A glutamate lies in the middle of the helical site on the target, an Hpt domain-containing protein from Pseudomonas. The starting nanobody surrounded it with side chains from two loops, CDR1 and CDR2. All structures and effects on binding described here were computed from predicted models of the complex, and none was measured.

Target sequence: MLVSLMNEAREDGALLEQALASADAPLVMERLHRLVGSLAFVGGADLERHGEQLIAQVQVYGLVASTPQLHAFQRNLQVYITYLSRL

Starting nanobody: QVQLVETGGGLVQAGGSLRLSCAASGNIFNVYVMGWFRQAPGKQRELVAAITYRGFALYADSVKGRFTISRDNTKGSVYLQMNSLKPEDTAVYYCAAFVLGGSGRTQRYWGRGTQVTVSS

The predicted pose of the binder on its target:
């Protein structure tokens, strides 16, 4: 159960990274929504909050202006997934 | 097709409080993010606060701890509680709704704005 949810989050994180690299704003938004939903089920409340705030930020300021914060989110996601894998 | 109507602006002394309300109507099911922007004379319109459908808020640094955004999804309303007001908060405040369009571009809808004036 937890391993399956972690793998989904890892895959969504990788897809988000790809969407960022291609500057595809609709795809970034789609992947953010999926990640936030997944994080709610694996107990990642801080990351869920961060992801929701990023959804708002991308809509308000656009993808380019939000890219540094999106990269910070990706780093935090990786740290959290690594933490979960060692429980 | 989102229509936005702001209420609650006015004149208030520094240190005072105001509560802004915004009612959204039309096709509001596609509105994930709503918020408040403000524009002072001679300045660019800037974000004050935004809130997602799930209730997660984003604030400008200049208003953190003084302003609170909230949302009633049942009514399609968004609110801004403004406490400890300062003269630099004087601006026209605009309600905003953000909809991701079919082309993937964000569509922005604006209200007419409501004047907030904070006197010394």
């Amino acid at each position: 159960m937890l391993v399956s949810l972690m793998n989904e989050a890892r895959e969504d994180g990788a897809l988000l990274e790809q969407a960022l690299a291609s500057a595809d704003a609709p795809l970034v938004m789609e992947r953010l929504h999926r990640l936030v939903g997944s994080l709610a089920f694996v107990g990642g409340a801080d990351l869920e909050r961060h992801g929701e705030q990023l959804i708002a930020q991308v809509q308000v300021y656009g993808l380019v202006a939000s890219t540094p914060q999106l990269h910070a989110f990706q780093r935090n996601l990786q740290v959290y997934i690594t933490y979960l894998s060692r429980l | 097709q989102v229509q936005l109507v702001e209420t609650g602006g006015g004149l208030v002394q520094a240190g005072g409080s105001l509560r802004l309300s915004c009612a959204a109507s039309g096709n509001i099911f596609n509105v994930y993010v709503m918020g408040w922007f403000r524009q002072a004379p001679g300045k660019q319109r800037e974000l004050v606060a935004a809130i997602t459908y799930r209730g997660f808020a984003l604030y400008a640094d200049s208003v953190k701890g003084r302003f609170t955004i909230s949302r009633d999804n049942t009514k399609g309303s968004v609110y801004l509680q403004m406490n400890s007001l300062k003269p630099e908060d004087t601006a026209v405040y605009y309600c905003a709704a953000f909809v991701l369009g079919g082309s993937g571009r964000t569509q922005r809808y604006w209200g007419r704005g409501t004047q907030v004036t904070v006197s010394s």

Numbering is sequential along each chain, rather than by an antibody scheme, and the central glutamate is the target's Glu52. All mutations were made in the binder, each round starting from the best design so far, the parent sequence.

## Round 1: Y32R and A57R

Predicted affinity fell with Y32R in CDR1 and A57R in CDR2. Tyr32 had rested against target His33 and Ile55 and hydrogen-bonded to Glu52, while the backbone of Ala57 bonded to target Gln53. The variant could not be placed reliably, so neither arginine could be singled out.

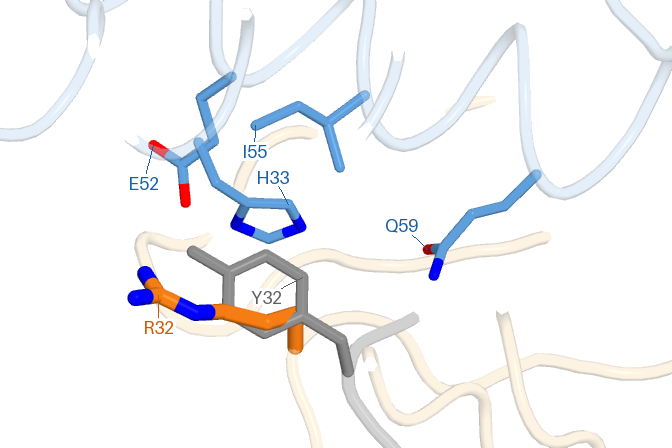
Y32R beside target His33, Glu52, Ile55 and Gln59, with the old side chain gray, the new one orange and target residues blue. The close-ups each come from a single predicted structure, whose polar contacts are dashed; only those that persist from model to model count as bonds in the text.

## Round 2: F98Y and T106S

The CDR3 pair F98Y and T106S was disfavored by the calculation. Phe98 had lain against target Gln59 and Val60, and Thr106 had grazed Gln59. The mutations added a hydroxyl and removed a methyl, but no dependable model showed which mattered.

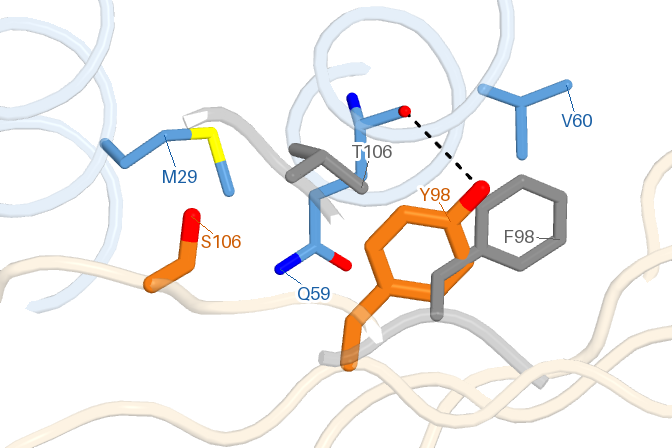
F98Y and T106S near target Met29, Gln59 and Val60.

## Round 3: G104T

G104T in CDR3 gave a predicted loss. Gly104 had only brushed target Pro26, and the variant's placement was uncertain. A branched residue may have restricted a loop conformation that glycine allowed.

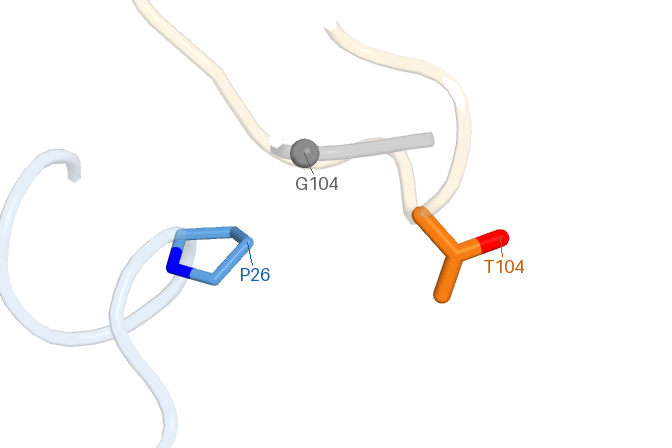
G104T beside target Pro26.

## Round 4: A57V and R108G

Combining A57V in CDR2 with R108G in CDR3 lowered predicted affinity. Glycine could not reproduce the hydrogen bond from Arg108 to the backbone of target Val60, and valine added bulk where the binder's backbone met target Gln53. Without a reliable structure, either explanation remained possible.

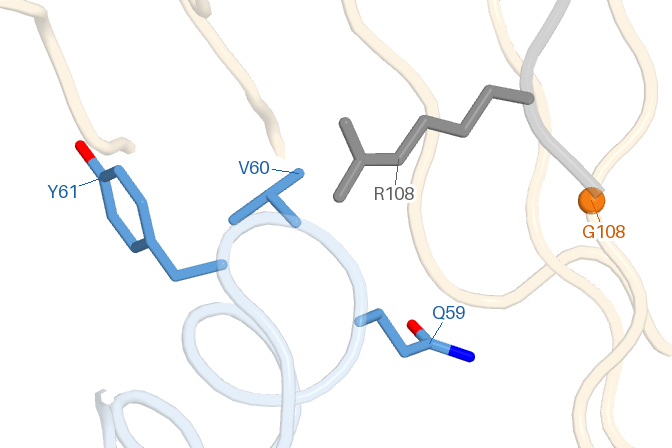
R108G near target Gln59, Val60 and Tyr61.

## Round 5: F56W and F98L

The calculation disfavored F56W in CDR2 together with F98L in CDR3. Phe56 had covered target Glu48, Arg49 and Glu52, and Phe98 had covered Gln59 and Val60. Enlarging one ring or removing the other may have spoiled the fit, although no convincing complex emerged.

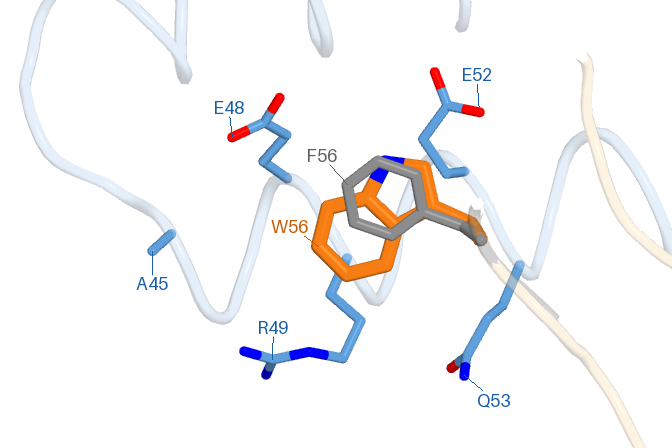
F56W, laid onto the parent's pose, near target Ala45, Glu48, Arg49, Glu52 and Gln53.

## Round 6: F56Y

Predicted affinity rose with F56Y, which was carried forward. Tyrosine kept the ring's contacts with target Glu48, Arg49 and Glu52 and added a hydrogen bond to Glu48. A hydroxyl-bearing ring plausibly suited this charged patch, since it could lie along the side chains and also engage a carboxylate.

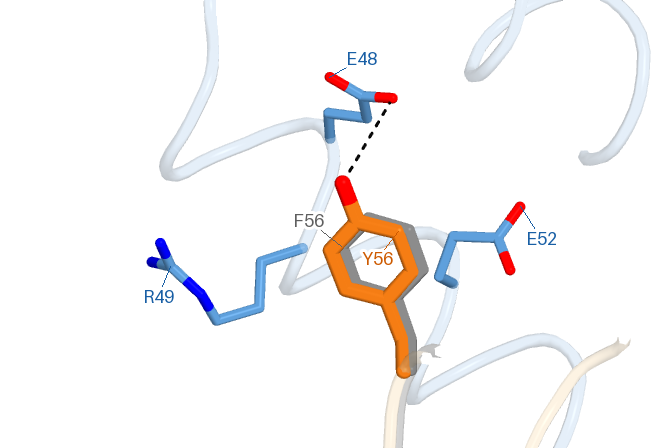
F56Y against target Glu48, Arg49 and Glu52.

## Round 7: Q107D

Q107D in CDR3 produced a large predicted loss. Gln107 had no persistent contact with the target, and the variant had no trustworthy pose, so contacts did not explain the result. The new charge may have disturbed the loop.

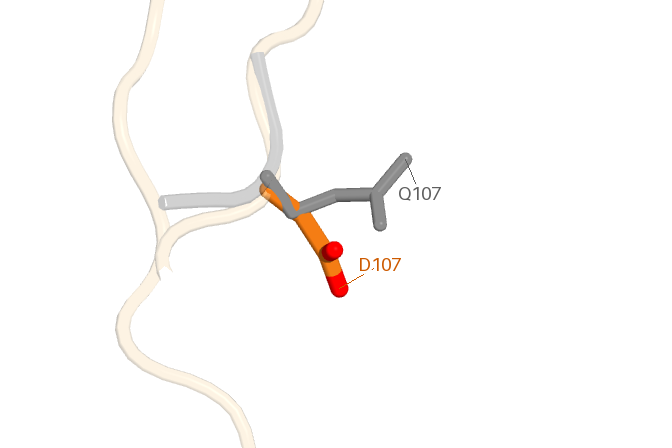
Q107D, laid onto the parent's pose, with no target residue close enough to draw.

## Round 8: I28T, L58I and V99T

Together, I28T, L58I and V99T gave a large predicted gain and formed the new parent sequence. Position 28 in CDR1 stayed off the interface. In CDR2, Leu58 had touched target Ala56 and Gln57, whereas Ile58 met Gln53 and Ala56. In CDR3, Val99 had only skimmed target Gln59, but Thr99 made a backbone hydrogen bond with it.

Elsewhere, binder Leu100 reached target His33 and binder Thr106 hydrogen-bonded to Gln59, while binder Arg54 lost its salt bridge to Glu52. This suggested a better-seated CDR3, though no single mutation could be credited.

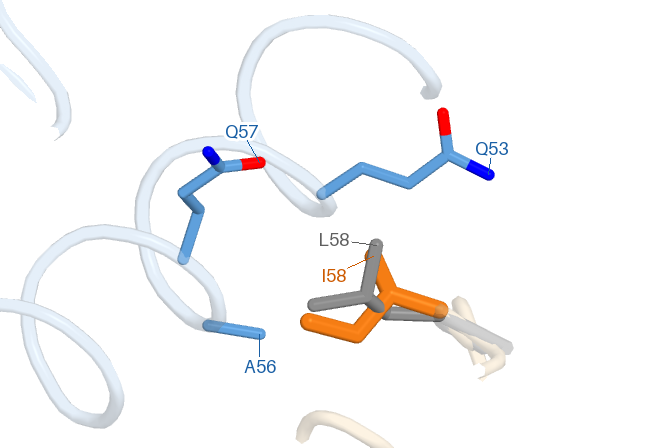
L58I beside target Gln53, Ala56 and Gln57.

## Round 9: V33F

With V33F in CDR1, predicted affinity fell sharply. Val33 had fitted against target Ala56 and Gln59. The variant could not be positioned with confidence, possibly because a phenyl ring was too large for a spot so near the helix.

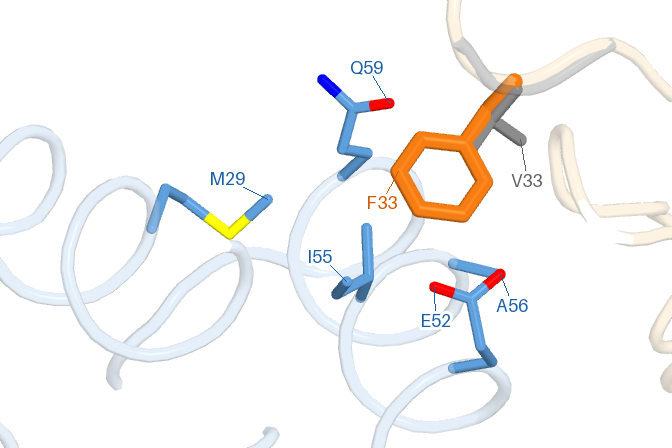
V33F, laid onto the parent's pose, among target Met29, Glu52, Ile55, Ala56 and Gln59.

## Round 10: I58Y and G102E

I58Y in CDR2 with G102E in CDR3 was strongly disfavored by the calculation. Ile58 had sat against target Gln53 and Ala56, and Gly102 had lightly touched target Glu30. Crowding by tyrosine or repulsion between the glutamates could have been responsible, but no reliable model distinguished them.

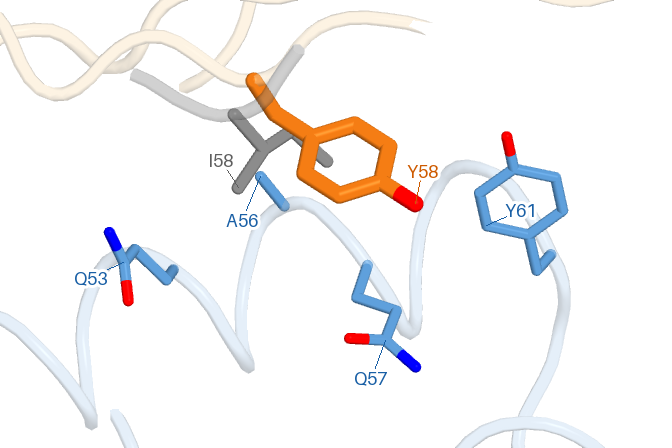
I58Y near target Gln53, Ala56, Gln57 and Tyr61.

## Round 11: F29S and Y53R

F29S in CDR1 and Y53R in CDR2 brought a predicted gain, and both entered the parent sequence. Neither position contacted the target steadily, before or after. Binder Arg105 newly leaned on target Pro26, but the contacts offered no direct explanation, and the effect may have come through loop shape.

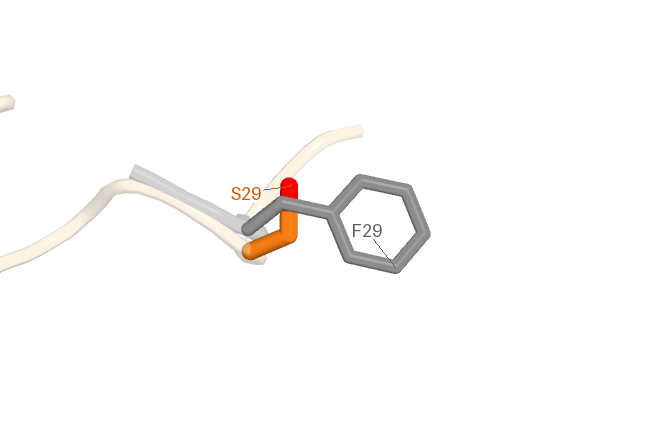
F29S, with no target residue close enough to draw.

## Round 12: N30S

N30S in CDR1 left predicted affinity essentially unchanged and was not kept. Neither asparagine nor serine engaged the target consistently, as might be expected of a tolerant position.

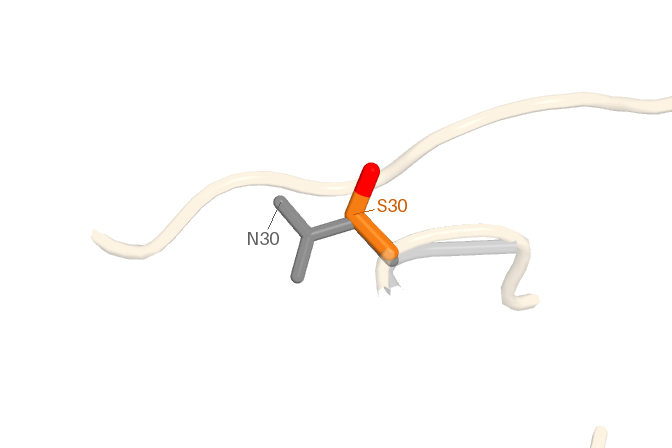
N30S, with no target residue near enough to show.

## Round 13: F98Y

F98Y alone was about neutral in the calculation, and the parent kept phenylalanine. Both rings lay against target Gln59 and Val60. The result cast suspicion on T106S in round 2, although the parent sequence had changed since then.

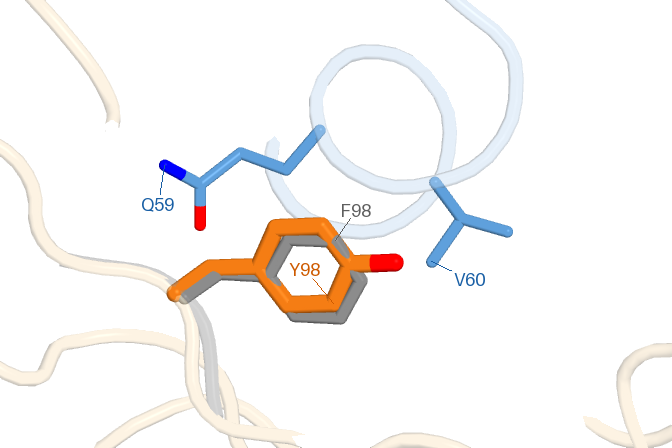
F98Y against target Gln59 and Val60.

## Round 14: N30S and G101S

Pairing N30S with G101S in CDR3 made little difference to predicted affinity, and neither was retained. Both positions lacked lasting target contacts before and after mutation, so the serines apparently had nothing to bond to across the interface.

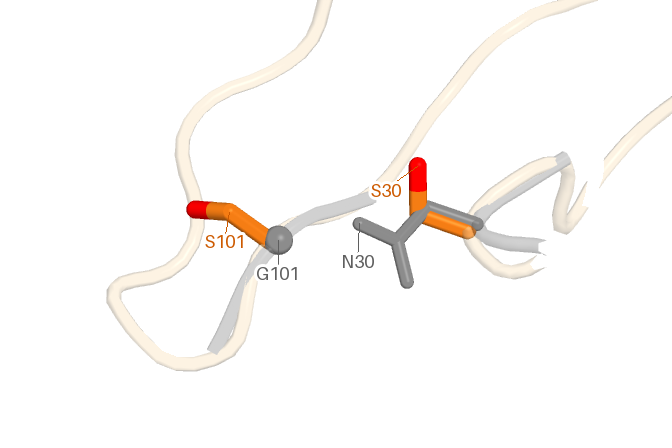
N30S and G101S, with no target residue within drawing range.

## Round 15: T52S and L100I

A large predicted loss followed T52S in CDR2 and L100I in CDR3. Binder Ser52 preserved the hydrogen bond to target Glu52 but lost threonine's close fit against it. Ile100 kept leucine's contacts with target Met29 and His33 and also reached Gln59, while binder Thr106 lost its bond to that glutamine.

Binder Arg54 regained its salt bridge to Glu52, which did not offset the loss. Either the missing methyl or the altered CDR3 could have been the cause.

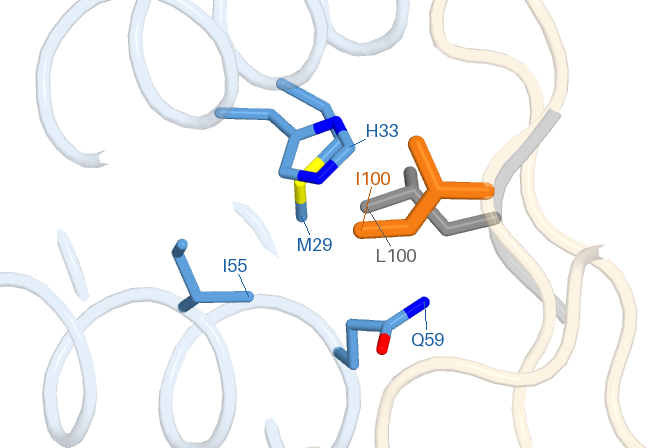
L100I among target Met29, His33, Ile55 and Gln59.

## Round 16: T52A

T52A lowered predicted affinity steeply. Alanine lost both the hydrogen bond and the packing against target Glu52, and binder Arg105 left target Pro26. Considered with round 15, this suggested that threonine contributed through both its hydroxyl and its methyl, although only the alanine variant isolated the position.

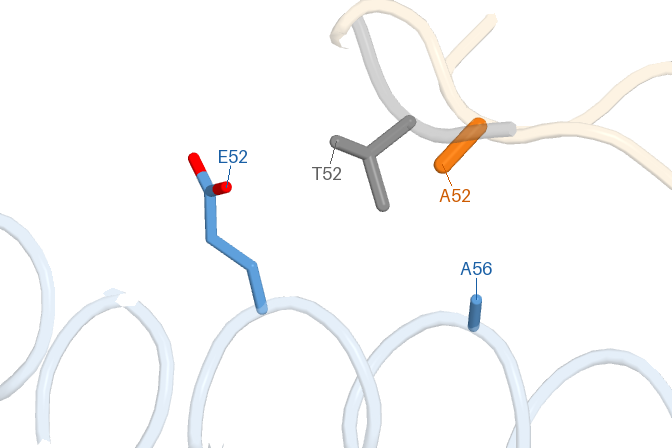
T52A near target Glu52 and Ala56.

## What the predictions favor at this site

The best design came from round 11 and carried I28T, F29S, Y53R, F56Y, L58I and V99T. Its interface was modelled with confidence, and its predicted affinity was far above that of the start.

Final nanobody: QVQLVETGGGLVQAGGSLRLSCAASGNTSNVYVMGWFRQAPGKQRELVAAITRRGYAIYADSVKGRFTISRDNTKGSVYLQMNSLKPEDTAVYYCAAFTLGGSGRTQRYWGRGTQVTVSS

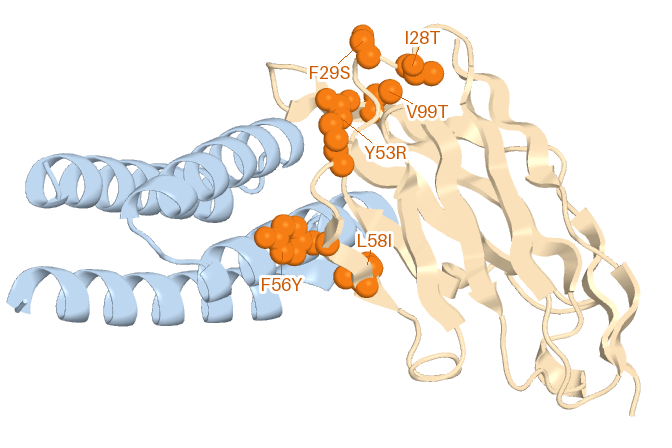
The final complex, with the target pale blue, the binder pale orange and side chains differing from the start as orange spheres.

Around target Glu52, the predictions favored threonine at binder position 52, alongside the hydrogen bond from Tyr32 and a salt bridge from Arg54 to target Glu48. Tyrosine was preferred at binder position 56, where it covered target Arg49 and Glu52, although its bond to Glu48 did not persist in the final model.

Near target Ala56, the favored design used aliphatic side chains, Val33 and Ile58, with the backbone of Ala57 bonded to target Gln53. Target Val60 was enclosed by framework Phe37 and Leu47 and by an aromatic ring at position 98, either phenylalanine or tyrosine. Polar partners for target Gln59 came from Thr99, through a backbone bond, and Thr106, while Leu100 covered target Met29 and His33.

The predictions argued against a large ring at binder position 33, alanine at 52, threonine at 104 and aspartate at 107. Serine at 52, tyrosine at 58 and glutamate at 102 warranted caution too, though each was tested only beside another mutation.